Mutating a minibinder against a Rossellomorea marisflavi HAD family hydrolase

Target hydrolase: MIKAVCFDLDNTLLDRDKSLHSFLEDQYARLNMFEHVEKDPFMDRFIELDDRGYVWKDIVYETLIREFDLRGCTIEELLSDYLTHFHHHCIPLGPVEEVLKELRARGMLIGIISNGFHQFQSDNLKALSIHLYAHTILISESEGLRKPDKRIFQSIAGKMGVKVEECAFVGDHPINDVKGAKDAGMTSIWLRGDGYSVPDHADAIIDQLPDLMGVLRNLDVERPTLPRHNSSESI

Starting 72-residue binder: MPRRRLPTDEEKAAFRAELEAEIEAFAEKQGLSPERLEQMLSWLKAAVGDPGYSFRQIRVALALLMKRVEEE

The site combined the target's exposed aromatics Trp56 and Phe117, a helical face carrying Leu79 and Leu83, and a polar stretch from Glu141 to Arg146. Initially, the binder's helix 3 lay across the helical face and Phe117, its preceding loop met Trp56, and its helix 2 rested on Glu141. All structures and binding outcomes here were computed, not measured. Each variant was made from the best design so far, called the template, and all mutations were in the binder.

1. With tryptophan 43 changed to tyrosine and arginine 56 to valine, predicted affinity rose far above the starting design's. Tyr43 lost tryptophan's hydrogen bond to target Glu141 but spread its packing to His118 and Ser142. Val56 gave up salt bridges to target Asp58 and Glu76, touching only Asp58. Those charge pairs were apparently dispensable, although neither mutation could be credited alone. Both entered the template.

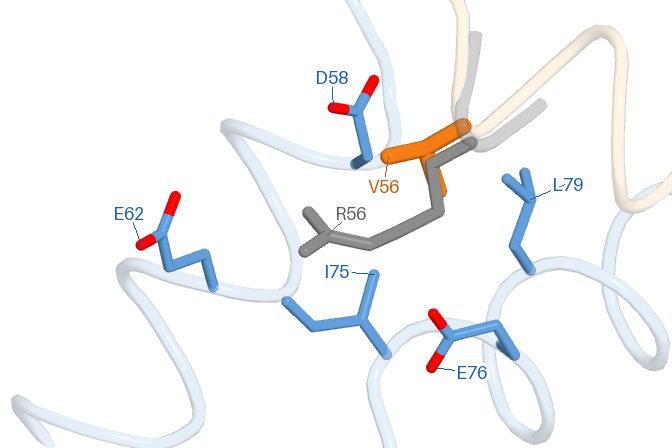
Arginine 56 to valine near target Asp58 and Glu76, with the old side chain gray, the new one orange and target residues blue. Here and below, any dashes link polar atoms that lie close in one sampled model; the text goes by what most predictions agree on, which may be fewer bonds.

2. Tyrosine 43 to phenylalanine was estimated to diminish binding. The ring left target His118 and Ser142 for Phe117, while staying on Glu141, and binder Ile58 lost contact with Phe117. The hydroxyl may have helped position the ring.

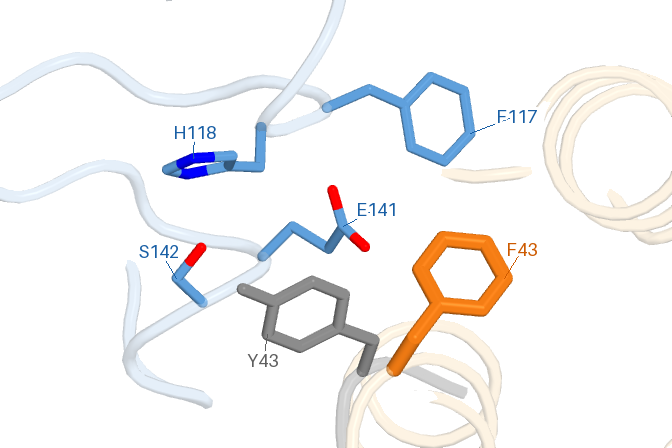
Tyrosine 43 to phenylalanine, with target Phe117, His118, Glu141 and Ser142.

3. The computed effect of proline 51 to aspartate was strongly unfavorable. Its backbone hydrogen bond to target Trp56 survived, but binder Arg4 left Trp56 and binder Tyr53 lost its bond to the target's Phe117 backbone. Proline's rigidity plausibly held the loop in shape.

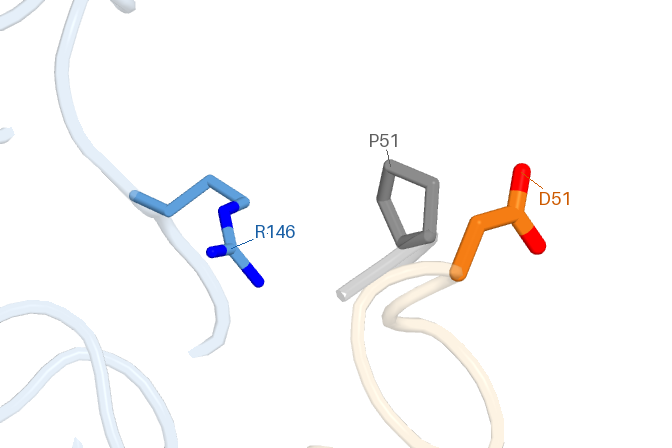
Proline 51 to aspartate beside target Arg146.

4. For arginine 3 to leucine with alanine 61 to aspartate, the prediction was much weaker binding. Arg3 had lain against target Tyr54 and bonded to its backbone, whereas Leu3 only grazed Ile59. Asp61 put a charge against target Phe117, probably a costly place to shed water, and binder Gln57 lost its hold on target Trp56 and Lys57. Either mutation could have contributed.

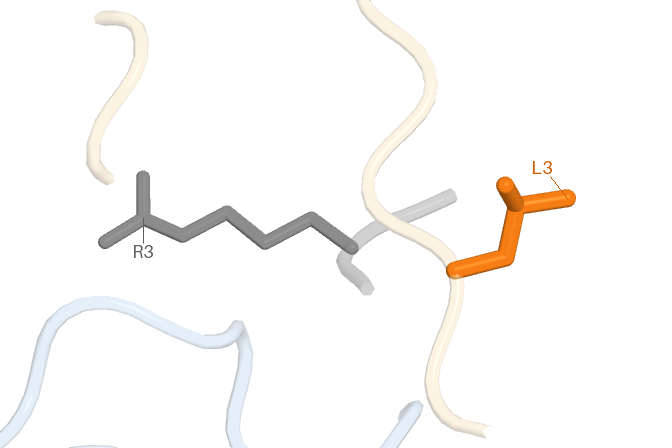
Arginine 3 to leucine, with the old binder laid onto the new pose and no target residue close enough to draw.

5. The mutant combining leucine 64 to alanine and arginine 68 to glutamine was expected to bind far less avidly than the template. Leu64 had covered target Ser80, Leu83 and Thr84, and Arg68 had hydrogen-bonded to target Gln119. The variant could not be placed reliably, so lost anchoring of helix 3 was only a possible explanation.

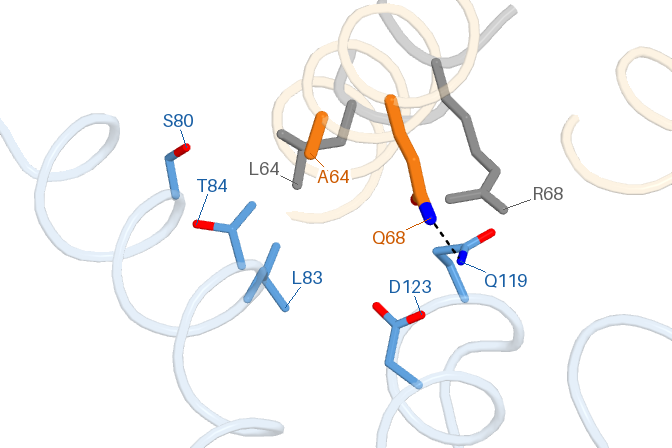
Leucine 64 to alanine and arginine 68 to glutamine, with target Leu83, Thr84 and Gln119.

6. Leucine 64 to glutamine shifted modelled binding sharply downward. Gln64 formed a hydrogen bond to target Ser80 but abandoned Leu83, and binder Arg3 and Arg68 lost hydrogen bonds elsewhere. A polar contact seemed a poor substitute for covering that hydrophobic spot.

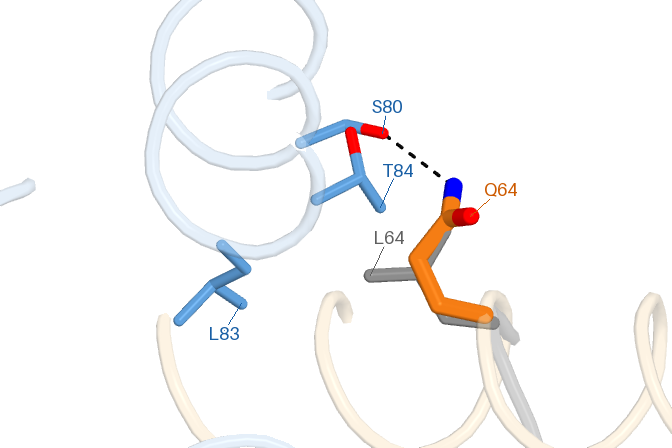
Leucine 64 to glutamine, with target Ser80, Leu83 and Thr84.

7. With alanine 61 changed to aspartate and leucine 64 to phenylalanine, predicted affinity sank far below the template's. The original residues had sat against target Phe117 and the Leu83 patch, respectively, and no dependable arrangement emerged for their replacements. Asp61 had now appeared in two poor variants, making it a suspect, though it was never tested alone.

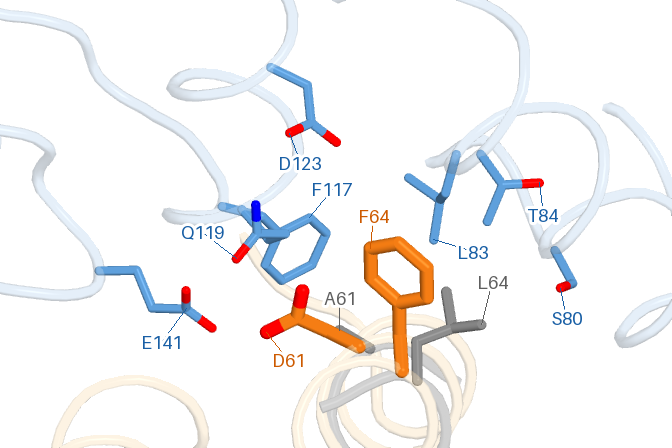
Leucine 64 to phenylalanine and alanine 61 to aspartate, with target Leu83, Thr84 and Phe117.

8. Alanine 46 to arginine plus isoleucine 58 to tyrosine was estimated to reduce binding greatly. Position 46 moved from target Glu141 to Ser142, bonding to its backbone, while Tyr58 stayed on target Phe117. Binder Val60 even gained contact with target Leu83. The contacts did not explain the drop.

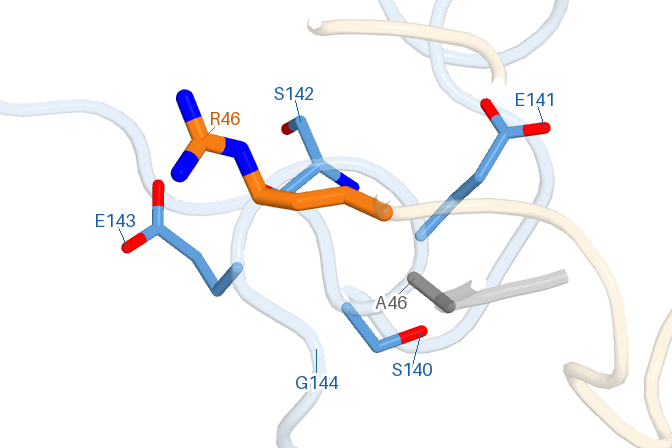
Alanine 46 to arginine along target Ser140 through Gly144.

9. Arginine 3 to tyrosine with isoleucine 58 to leucine had a strongly unfavorable computed effect. Tyr3 lost the grip on target Tyr54, and Leu58 scarcely reached target Phe117. Binder Ala46 and Leu64 also lost some packing. Isoleucine's branching may have fitted Phe117 better, but the paired mutation left that uncertain.

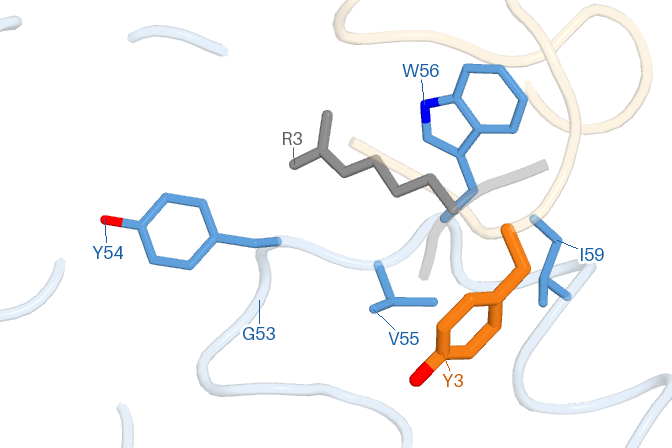
Arginine 3 to tyrosine near target Tyr54, Trp56 and Ile59.

10. For arginine 3 to lysine with valine 56 to arginine, the prediction was weaker binding. Lys3 made no lasting contact in place of the bond to target Tyr54. Arg56 recovered its salt bridges to target Asp58 and Glu76, yet the variant still fell behind. Exposed salt bridges often barely repay the cost of desolvating and ordering their side chains.

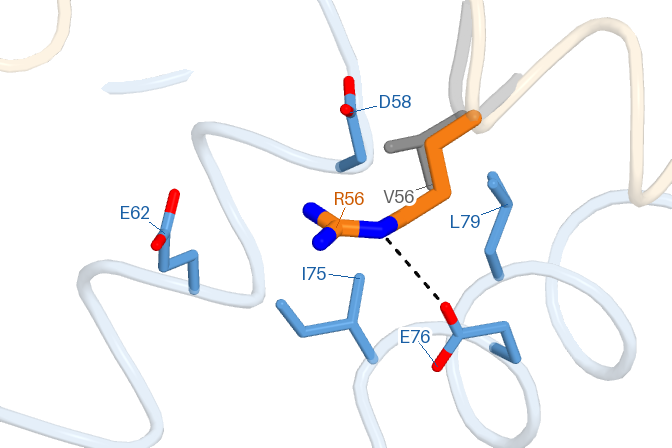
Valine 56 to arginine, with target Asp58, Ile75 and Glu76.

11. The single arginine 3 to lysine mutant was expected to bind about as well as the template, which kept Arg3. Lysine merely brushed target Tyr54 and Ile59, so arginine's hydrogen bond appeared to matter little. This pointed to Arg56 as the likely liability in variant 10.

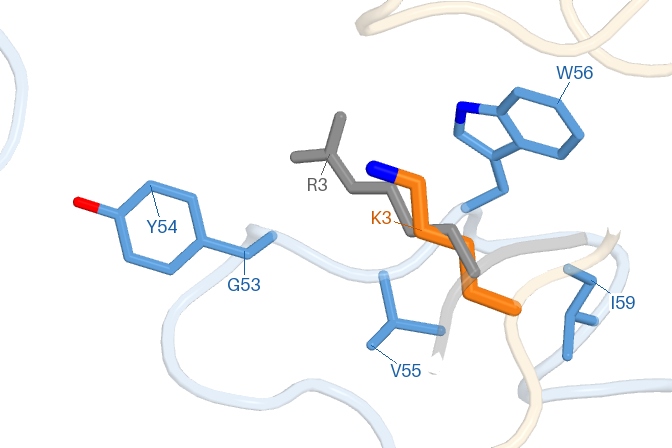
Arginine 3 to lysine near target Tyr54 and Ile59.

12. Tyrosine 53 to isoleucine and glutamine 57 to isoleucine together lowered modelled binding steeply. Ile53 still touched target Phe117 but lost Gly116 and the bond to the Phe117 backbone. Ile57 kept glutamine's packing partners but could not bond to the target's Lys57 backbone. Contacts also shifted along binder helix 2. Losing the ring, the amide or both could have been responsible.

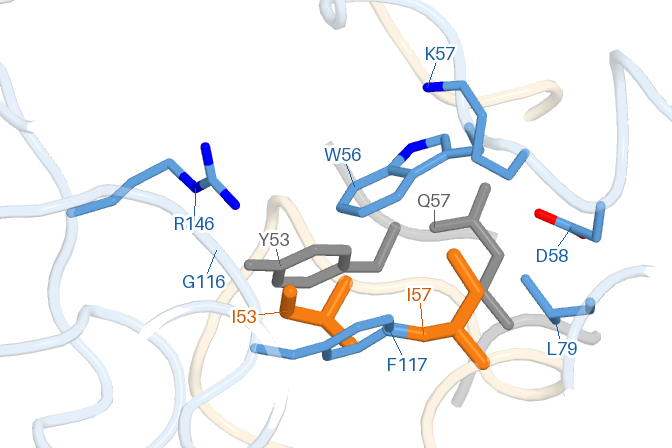
Glutamine 57 to isoleucine and tyrosine 53 to isoleucine, with target Trp56, Lys57, Gly116 and Phe117.

13. With tyrosine 43 changed to histidine and proline 51 to isoleucine, predicted affinity fell far below the template's. Tyr43 had engaged target His118, Glu141 and Ser142, and the Pro51 backbone had bonded to target Trp56. The new binding geometry was too uncertain to interpret, though both positions had already been sensitive individually.

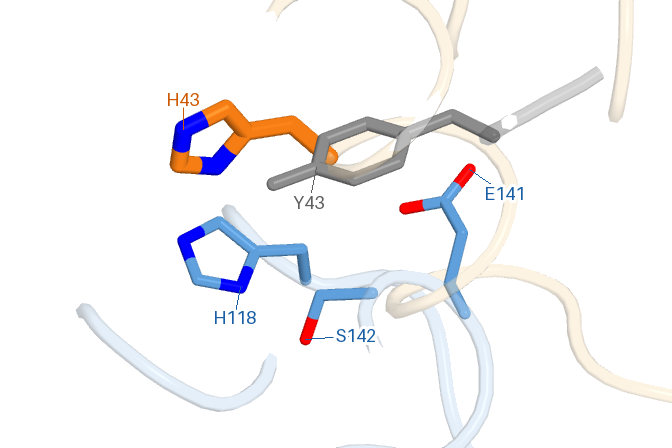
Tyrosine 43 to histidine near target His118, Glu141 and Ser142, with the variant laid onto the earlier design's pose.

14. Tyrosine 53 to phenylalanine was estimated to boost binding. The ring stayed against target Gly116 and Phe117, although its hydrogen bond disappeared, as did the one from binder Arg3 to target Tyr54. Perhaps burying the hydroxyl had cost more than its bond returned. Phe53 was carried forward.

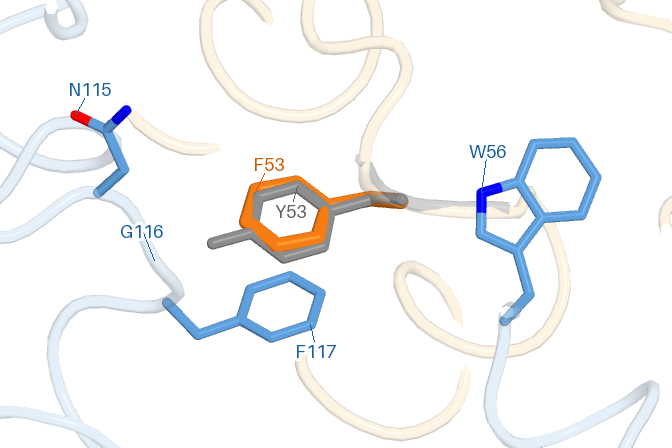
Tyrosine 53 to phenylalanine, with target Trp56, Gly116 and Phe117.

15. The computed effect of arginine 3 to valine with aspartate 50 to glutamate was strongly unfavorable. Val3 lost already faint contacts with target Tyr54 and Ile59, while Glu50 preserved the salt bridge to target Arg146. These small changes offered no clear reason for so large a loss.

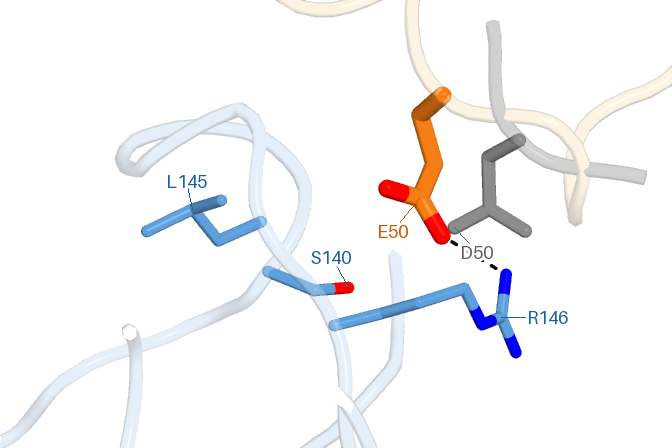
Aspartate 50 to glutamate, with target Ser140, Leu145 and Arg146.

16. For alanine 46 to asparagine with leucine 64 to tyrosine, the prediction was improved binding. Asn46 traded packing on target Glu141 for a bond to its backbone and contact with Gly144. Tyr64 left target Ser80, kept Leu83 and Thr84, reached Gln119 and hydrogen-bonded to Asp123. Binder Leu65 also met target Gln119, and binder Arg68 formed a salt bridge with Asp123. Unlike glutamine earlier, tyrosine added a polar bond while still covering Leu83, which may have helped. The mutations were not separated, and both joined the template.

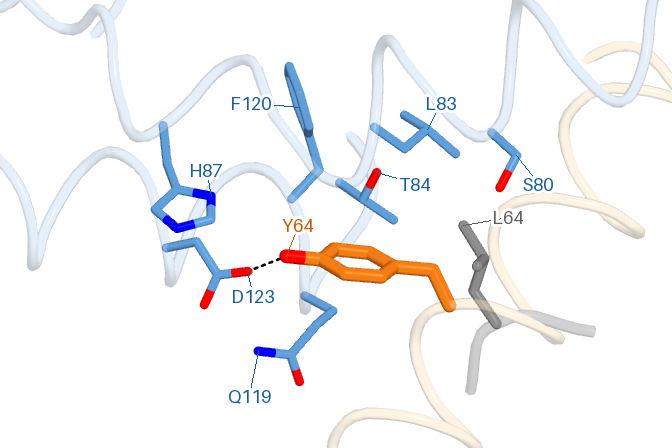
Leucine 64 to tyrosine, with target Leu83, Thr84, Gln119 and Asp123.

17. The mutant combining asparagine 46 to glutamate and leucine 65 to aspartate was expected to bind far less avidly than the template. Glu46 lost the bond to the target's Glu141 backbone, Asp65 hardly reached target Gln119, and binder Tyr64 slipped off target Leu83. Added negative charge near the target's acidic residues may also have hurt.

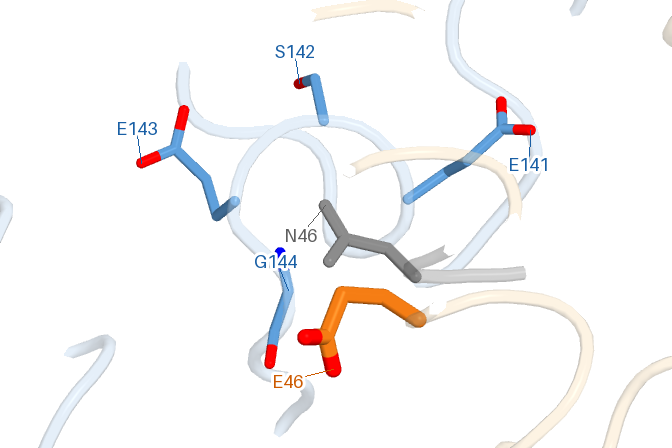
Asparagine 46 to glutamate along target Glu141 through Gly144.

18. Aspartate 50 to leucine left modelled binding about where it was. Leu50 gave up the salt bridge to target Arg146 but lay against Ser140, Gly144, Leu145 and Arg146. Broader packing apparently compensated for the charge pair. The template kept Asp50.

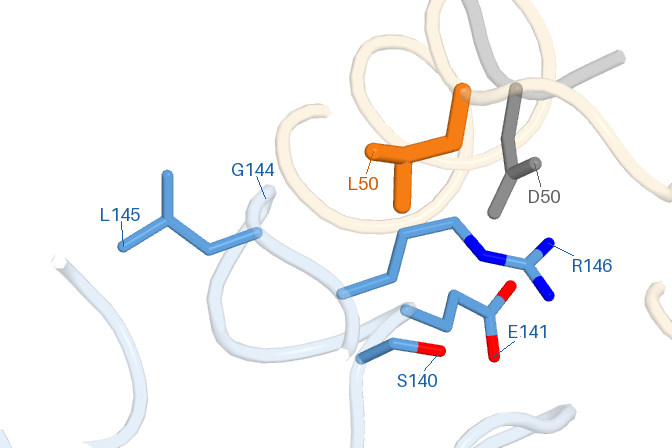
Aspartate 50 to leucine, with target Ser140, Gly144, Leu145 and Arg146.

The best design overall was variant 16, carrying Tyr43, Asn46, Phe53, Val56 and Tyr64. It was predicted to bind far better than the start, with a confidently modelled interface.

Final sequence: MPRRRLPTDEEKAAFRAELEAEIEAFAEKQGLSPERLEQMLSYLKNAVGDPGFSFVQIRVALAYLMKRVEEE

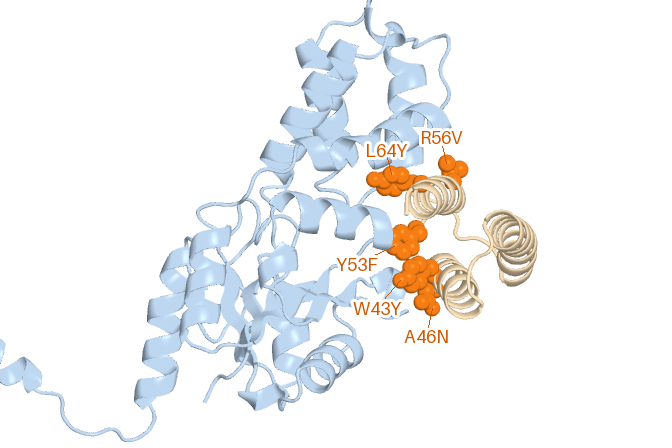
The whole final complex, with the target pale blue, the binder pale orange and side chains that differ from the start as orange spheres.

For this target, the predictions favored nonpolar side chains around its Phe117, supplied by binder Phe53, Ile58 and Ala61. Beside target Trp56, they favored a loop containing Pro51, with binder Gln57 nearby bonding to the target backbone. Tyrosine was preferred at binder position 43, and compact valine over arginine at 56. Position 64 did best with a side chain covering target Leu83, especially tyrosine in combination with Asn46. Position 50 accepted aspartate or leucine, and position 3 arginine or lysine.

The predictions argued against aspartate at 51, phenylalanine at 43 and glutamine at 64. Less certainly, because the evidence came from paired mutations, they disfavored acids at 46, 61 and 65, glutamate at 50, hydrophobic residues at 3 and replacing Ile58. They also gave little reason to chase salt bridges or hydrogen bonds at the expense of a snug fit.